The starting design was a helical minibinder of 93 residues, modelled against the FAD assembly factor SdhE from an Alphaproteobacteria bacterium. All the structures and binding outcomes here came from computation, and none was measured.

Target: MNTAHSEDVESRRKRLRFRSHYRGMKEMDLLMGSFAVSHIDEFGHEQLDFYEALLDADDLDVWSWITGKPAPNDFDTPVLQMIRDFKFYEHNN

Starting binder: SKKIVAEYEKKVKAKVAEFKKKYDAAKKAGASDFELYKIASNSLKAIQKVVDKYYIANGGKYAKELPKIMAQAVNEIKEIAKDVFSGKALLNQ

Here is the predicted structure of the unmutated complex.
């Protein structure tokens, strides 16, 4: 056994990638799905912890934090900021 | 193997049926669009958690089968609840 975590990081990346594509809101399906394709392979377990928390949160809340509202401390992480920066197609400020 | 995947699929289908019953009853009772959204959103999260549990418990072995089962269930929920997953309801938040 060569892992220091209960879930292997490659397996976790795959699992959270497919979770990213199947949200509910069309906007979130597209944004989170595309974000995961582009970025999830660079995440270690700590970043995946932050990302999984976002996937577990209510999609309307996450959408509000991505589109301009402050996030609670537990969700105000570098991963959230990466997602904010990724969604450049929605509007020009 | 396929026996594990079939048991998982059965559990997911049971959750979709439970959702439909709850959603239809709430709609008949005059629940608001936001209340109906919450029922649907909570059911999507519950299905995602079942998928996660089985994926993790099996060491990621079913990376092809589990996403398909999840996608099918999520699409069924989105079709049943399409009126509350439209952009109109969510954009007026």

The binder's second helix ran from an acidic stretch of the target, around D56, D58 and D59, to a basic one around R15 and R19. Its third helix lay over the target's F18, Y22 and G24, and its tail reached M25 and L60. This design served as the current lead until another surpassed it.

The first swap was V74->G, at a third-helix valine that rested against the target's Y22. In comparison to the starting design, this binder showed a predicted loss of affinity. Glycine made no lasting contact, so the swap probably cost both nonpolar packing and some helix stability.

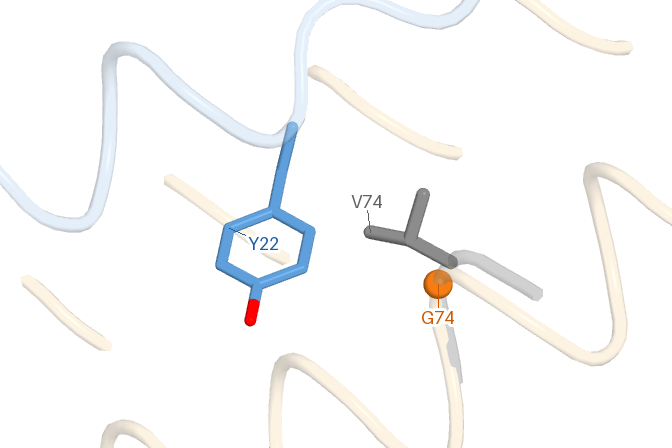
V74->G beside the target's Y22, with the old side chain in gray, the new one in orange and target residues in blue. In every panel, a dashed line is a polar contact in that particular model; the text follows the consensus of the predictions, so the two can differ.

Next came P67->F, where the proline touched the target's F18. The computed verdict was improved binding, and this design became the current lead. Phenylalanine kept F18 and also reached K14 and R15, suggesting that a broad ring suits the surface formed by an aromatic residue and the long stems of basic side chains.

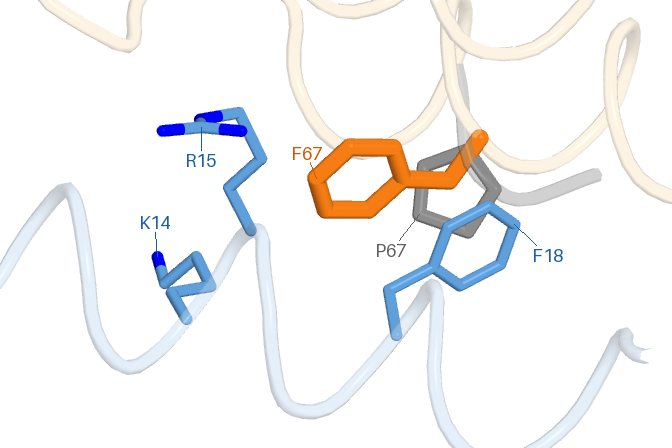
P67->F with the target's K14, R15 and F18.

G87->V replaced a fourth-helix glycine that had no stable contact. Once it was introduced, the modelled interaction stayed about the same, and the swap was not kept. Valine met the target's M25, E27 and W63, and its backbone hydrogen-bonded to E27, but these added contacts brought no evident benefit.

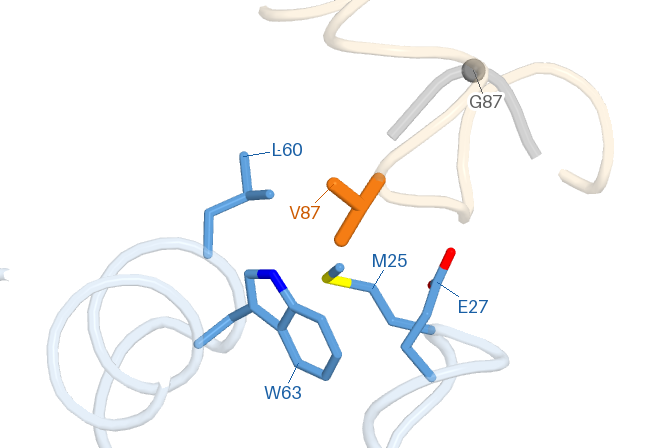
G87->V near the target's M25, E27, L60 and W63, with the old binder laid onto the new pose.

K78->R changed a lysine that lay against the target's G24 and formed a salt bridge with D29. Predicted affinity was essentially that of the current lead, which stayed. Arginine preserved both contacts and added a hydrogen bond to the G24 backbone, so either positive side chain seemed adequate.

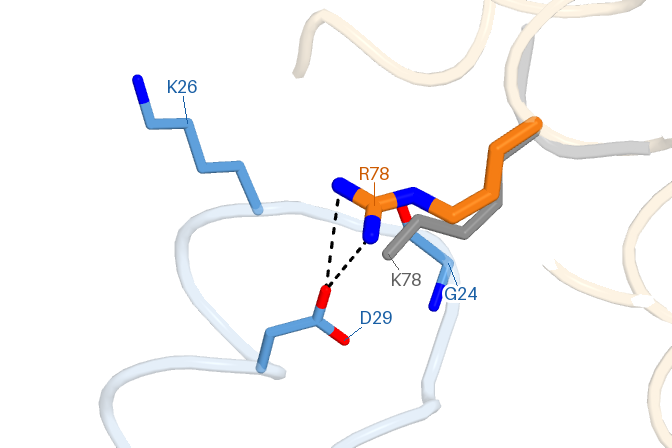
K78->R with the target's G24, K26 and D29.

In S41->N/K45->S, the serine had only grazed the target's D58, while the lysine touched D56 and hydrogen-bonded to the A57 backbone. Predicted binding held steady, and neither swap was adopted. N41 hydrogen-bonded to D58, whereas S45 lost touch with the target. A gain may have offset a loss, or both may have mattered little.

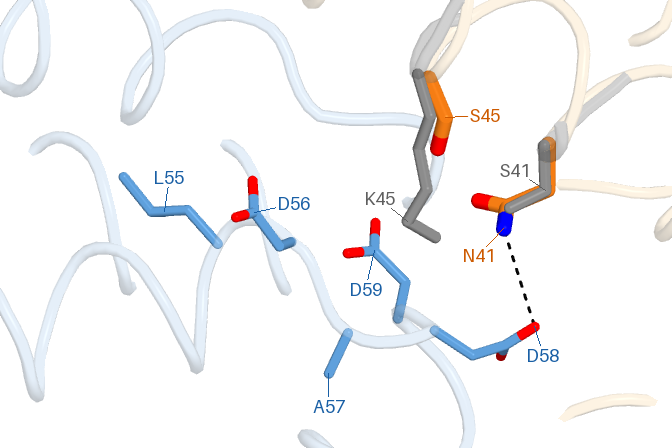
S41->N/K45->S along the target's L55 to D59.

Y37->A removed a second-helix tyrosine that pressed against the target's D58 and L60, hydrogen-bonding to D58 and to the L60 backbone. The modelled interaction weakened. Alanine held none of these contacts, presumably because it lacks both the ring's reach and its hydroxyl.

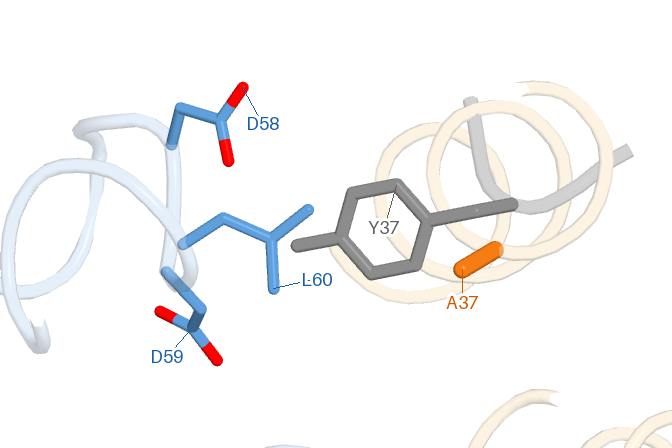
Y37->A with the target's D58, D59 and L60.

Y37->Q/F67->L changed that tyrosine together with the phenylalanine lying on the target's K14, R15 and F18. Against the current lead, this binder showed a large predicted loss of affinity. Q37 only brushed G24 and L60, and L67 retained just F18. Both sites had lost an aromatic ring, and the blame could not be divided between them.

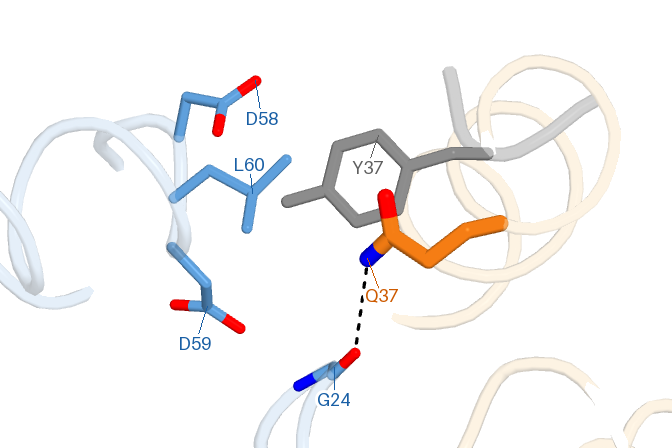
The Y37->Q swap with the target's G24, D58, D59 and L60.

Y37->R put a positive charge in place of the tyrosine contacting the target's D58 and L60. The computed verdict was worse binding. Arginine formed a salt bridge with D58 and still touched L60, but the hydrogen bond to the L60 backbone disappeared, as did the binder's F34 contact with L60. Charge pairing apparently could not replace the tyrosine's fit.

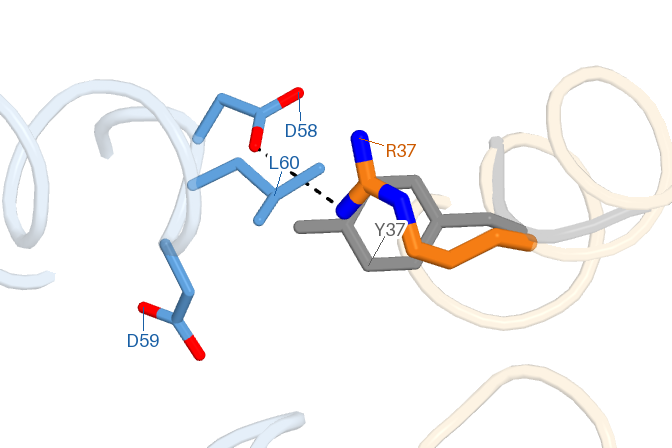
Y37->R with the target's D58, D59 and L60.

A57->N/K88->I altered two binder residues with no regular hold on the target. The predicted interaction persisted much as before, and the current lead stood. N57 stayed out of contact, and I88 met the target's L60 without apparent gain.

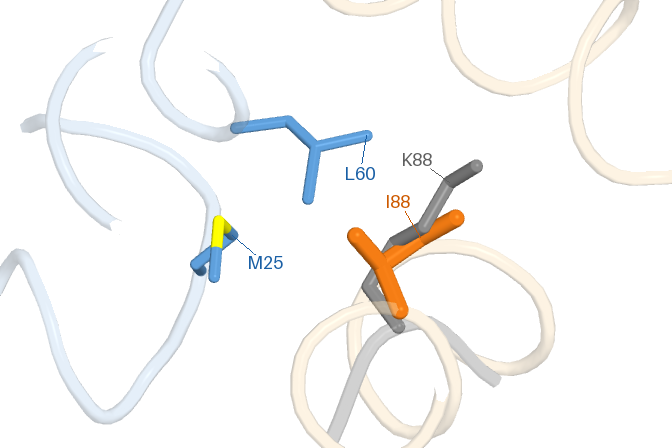
The K88->I swap near the target's M25 and L60.

A57->V/F67->A paired another swap at the noncontacting alanine with removal of the ring over the target's K14, R15 and F18. Predicted affinity fell far below the current lead's. A67 touched only F18, and V57 made no lasting contact. The missing ring was the likelier cause, although an effect of valine on the helix could not be excluded.

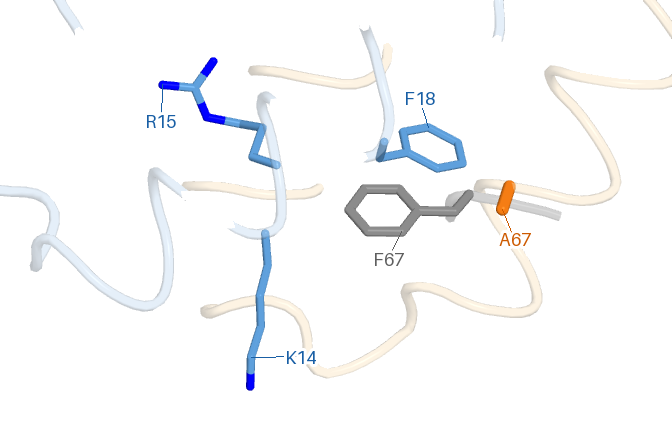
The F67->A swap with the target's K14, R15 and F18.

Q48->D changed a second-helix glutamine that lay against the target's R19 and hydrogen-bonded to both R19 and the Y22 backbone. Binding improved in the model, making this design, which also carried F67, the current lead. Aspartate gave up the backbone bond but formed salt bridges with R19 and R23. A negative charge between these arginines probably served better than a neutral amide.

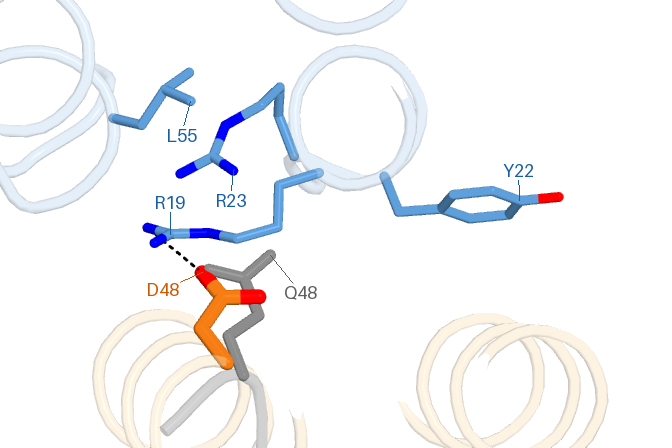
Q48->D with the target's R19, Y22, R23 and L55.

F67->R replaced the ring that now rested on the target's K14 and F18. With it in place, the modelled interaction weakened sharply. Arginine kept only F18, and the binder's Y55 lost its hydrogen bonds to the target's S11. Poorer packing and a positive charge near K14 and R15 could both have contributed.

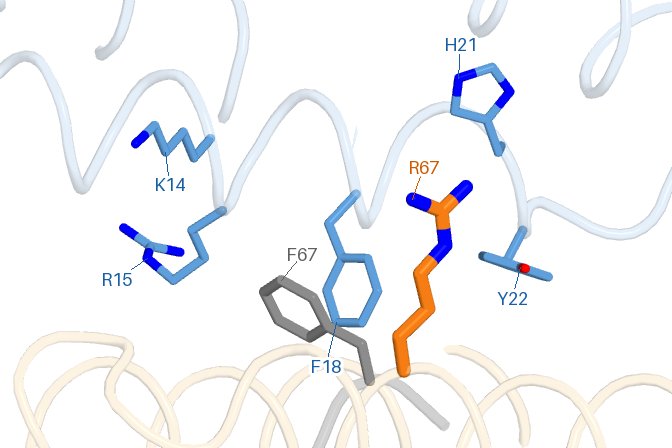
F67->R with the target's K14, R15, F18, H21 and Y22.

D52->P swapped out an aspartate that formed salt bridges with the target's R15 and R19, despite lying near the like-charged E52. Relative to the current lead, predicted affinity dropped steeply, and the binder could not be placed reliably. Proline removes the charge and tends to break a helix, so either effect might have been responsible.

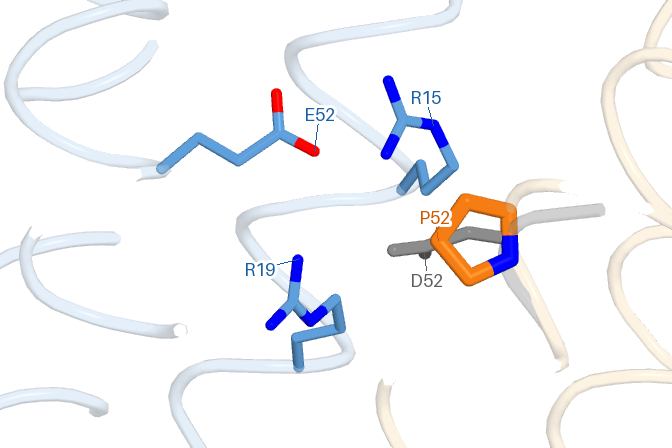
D52->P with the target's R15, R19 and E52.

I56->D changed an isoleucine nestled against the target's E7 and R15. The computed verdict was much worse binding. Aspartate lost that packing and sat close to the negative E7, which likely repelled it. The nearby R15 was evidently not enough to make an acid welcome.

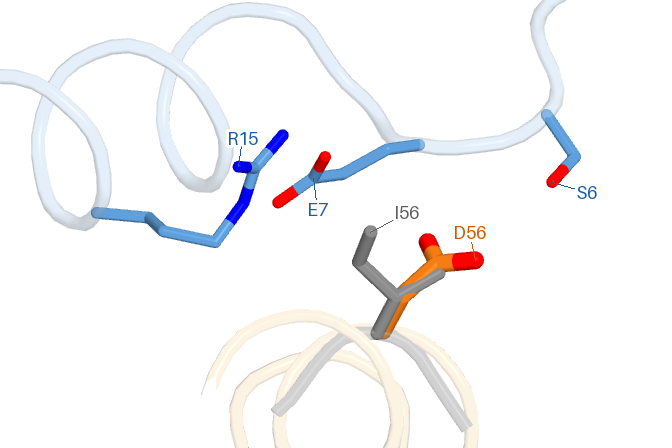
I56->D with the target's S6, E7 and R15.

Y55->P replaced a tyrosine that lay on the target's S11 and R15 and hydrogen-bonded to the side chain and backbone of S11. The predicted interaction became far weaker, with no dependable arrangement of the complex. Losing the tyrosine's contacts may have been compounded by proline distorting the second helix.

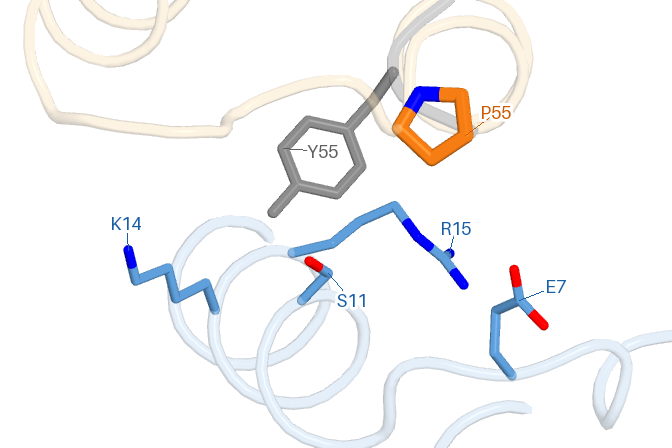
Y55->P with the target's E7, S11, K14 and R15.

L44->A/Y55->I changed the same tyrosine along with a leucine that skimmed the target's R23 and G24. This binder showed a large predicted loss of affinity against the current lead, and its position was again uncertain. Isoleucine is far easier on a helix than proline, which hinted that the tyrosine itself mattered, though shortening L44 may also have hurt.

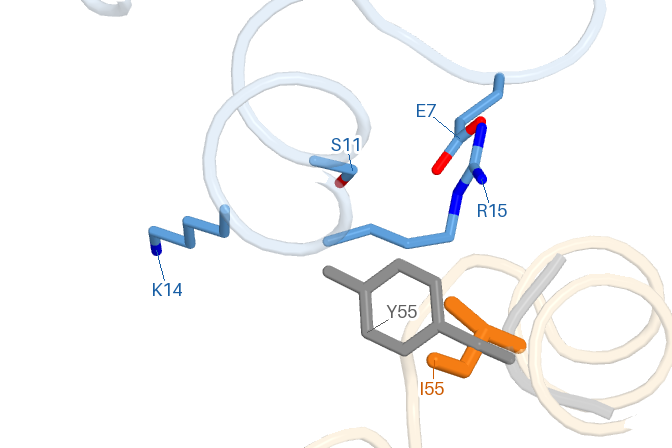
The Y55->I swap with the target's E7, S11, K14 and R15.

Y37->R was then tried in the binder carrying D48, where the tyrosine still packed and hydrogen-bonded at the target's D58 and L60. Predicted binding worsened. This time arginine touched L60 without bridging to D58, and the binder's F34 again lost L60. With or without a salt bridge, arginine seemed a poorer fit than tyrosine.

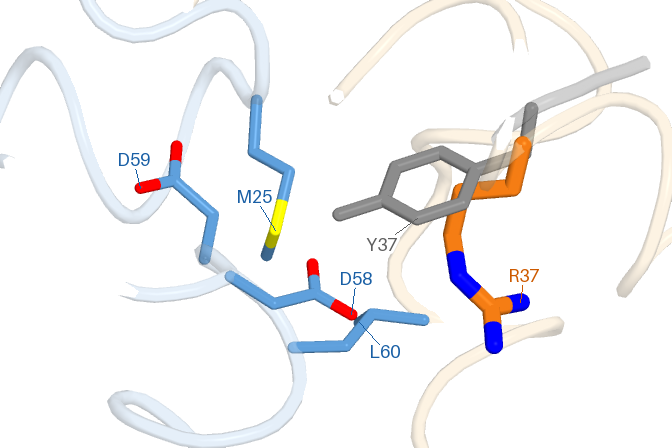
Y37->R with the target's M25, D58, D59 and L60.

L90->F enlarged a fourth-helix leucine that touched the target's M25 and L60. The modelled interaction was practically unaltered, so leucine stayed. Phenylalanine contacted only L60, and its extra bulk offered no apparent advantage.

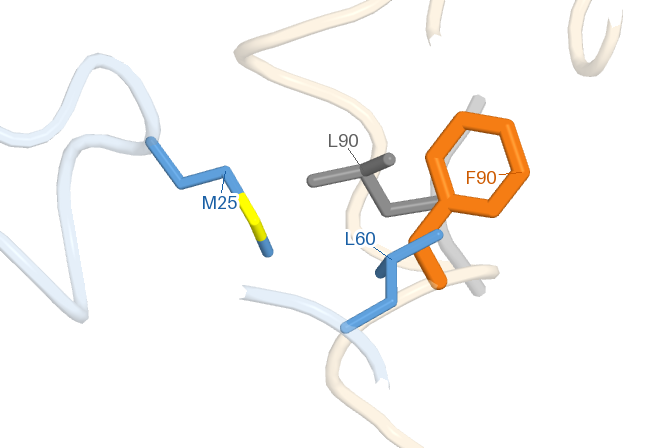
L90->F with the target's M25 and L60.

V51->L/F85->L changed a second-helix valine without stable contacts and a third-helix phenylalanine lying on the target's G24 and M25. In comparison to the current lead, this binder showed a predicted gain in affinity, and both swaps were kept. L51 reached F18 and R19, L85 retained G24, and the binder's S41 regained a hydrogen bond to D58. The longer reach at 51 was a plausible cause, but neither swap was tested alone.

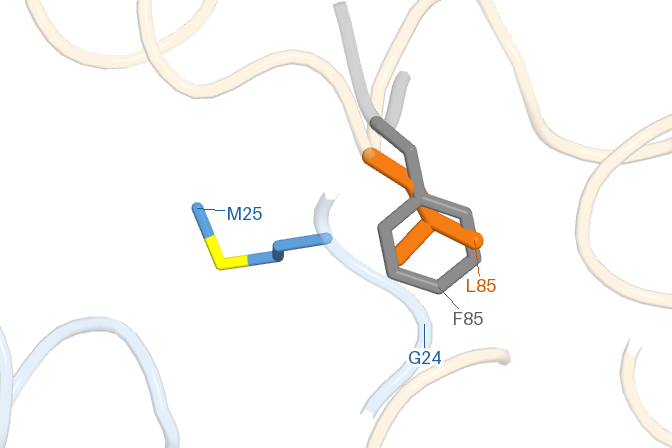
The F85->L swap with the target's G24 and M25.

That design, carrying Q48->D/V51->L/P67->F/F85->L, was the best overall. It had a confidently modelled interface and was predicted to bind far better than the start.

Final binder: SKKIVAEYEKKVKAKVAEFKKKYDAAKKAGASDFELYKIASNSLKAIDKVLDKYYIANGGKYAKELFKIMAQAVNEIKEIAKDVLSGKALLNQ

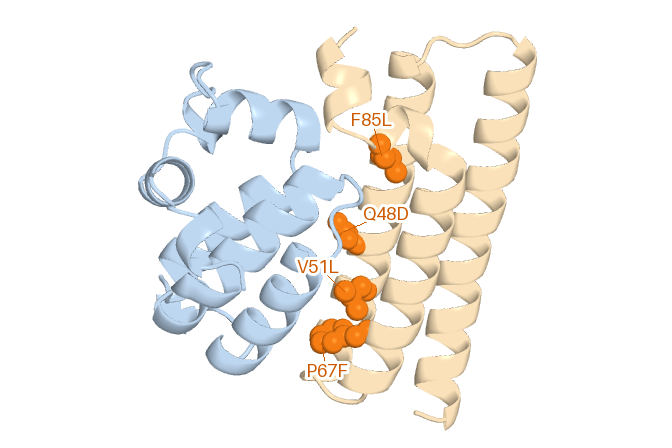
The final complex, with the target in pale blue, the binder in pale orange and side chains that differ from the start as orange spheres.

For this target, the predictions favor acidic residues at binder positions 48 and 52, facing the target's R15, R19 and R23, with nonpolar packing around them. That means phenylalanine at 67 over K14 and F18, isoleucine at 56 against E7 and R15, and valine at 74 on Y22. Leucine at 51 belongs here too, though it was supported only together with leucine at 85. The predictions also favor tyrosines at 37 and 55, whose rings pack while their hydroxyls can hydrogen-bond near the target's D58 and L60 and at S11, respectively. Lysine or arginine served equally at 78, opposite D29, and changes in the fourth helix made little difference.

The predictions argue against proline at 52 or 55, an acid at 56, arginine at 37 or 67, and trimming away the side chains at 37 or 74. Most of the evidence for keeping the ring at 67 points the same way: a contact counted for most when the side chain matched both the shape and the charge of the surface beneath it.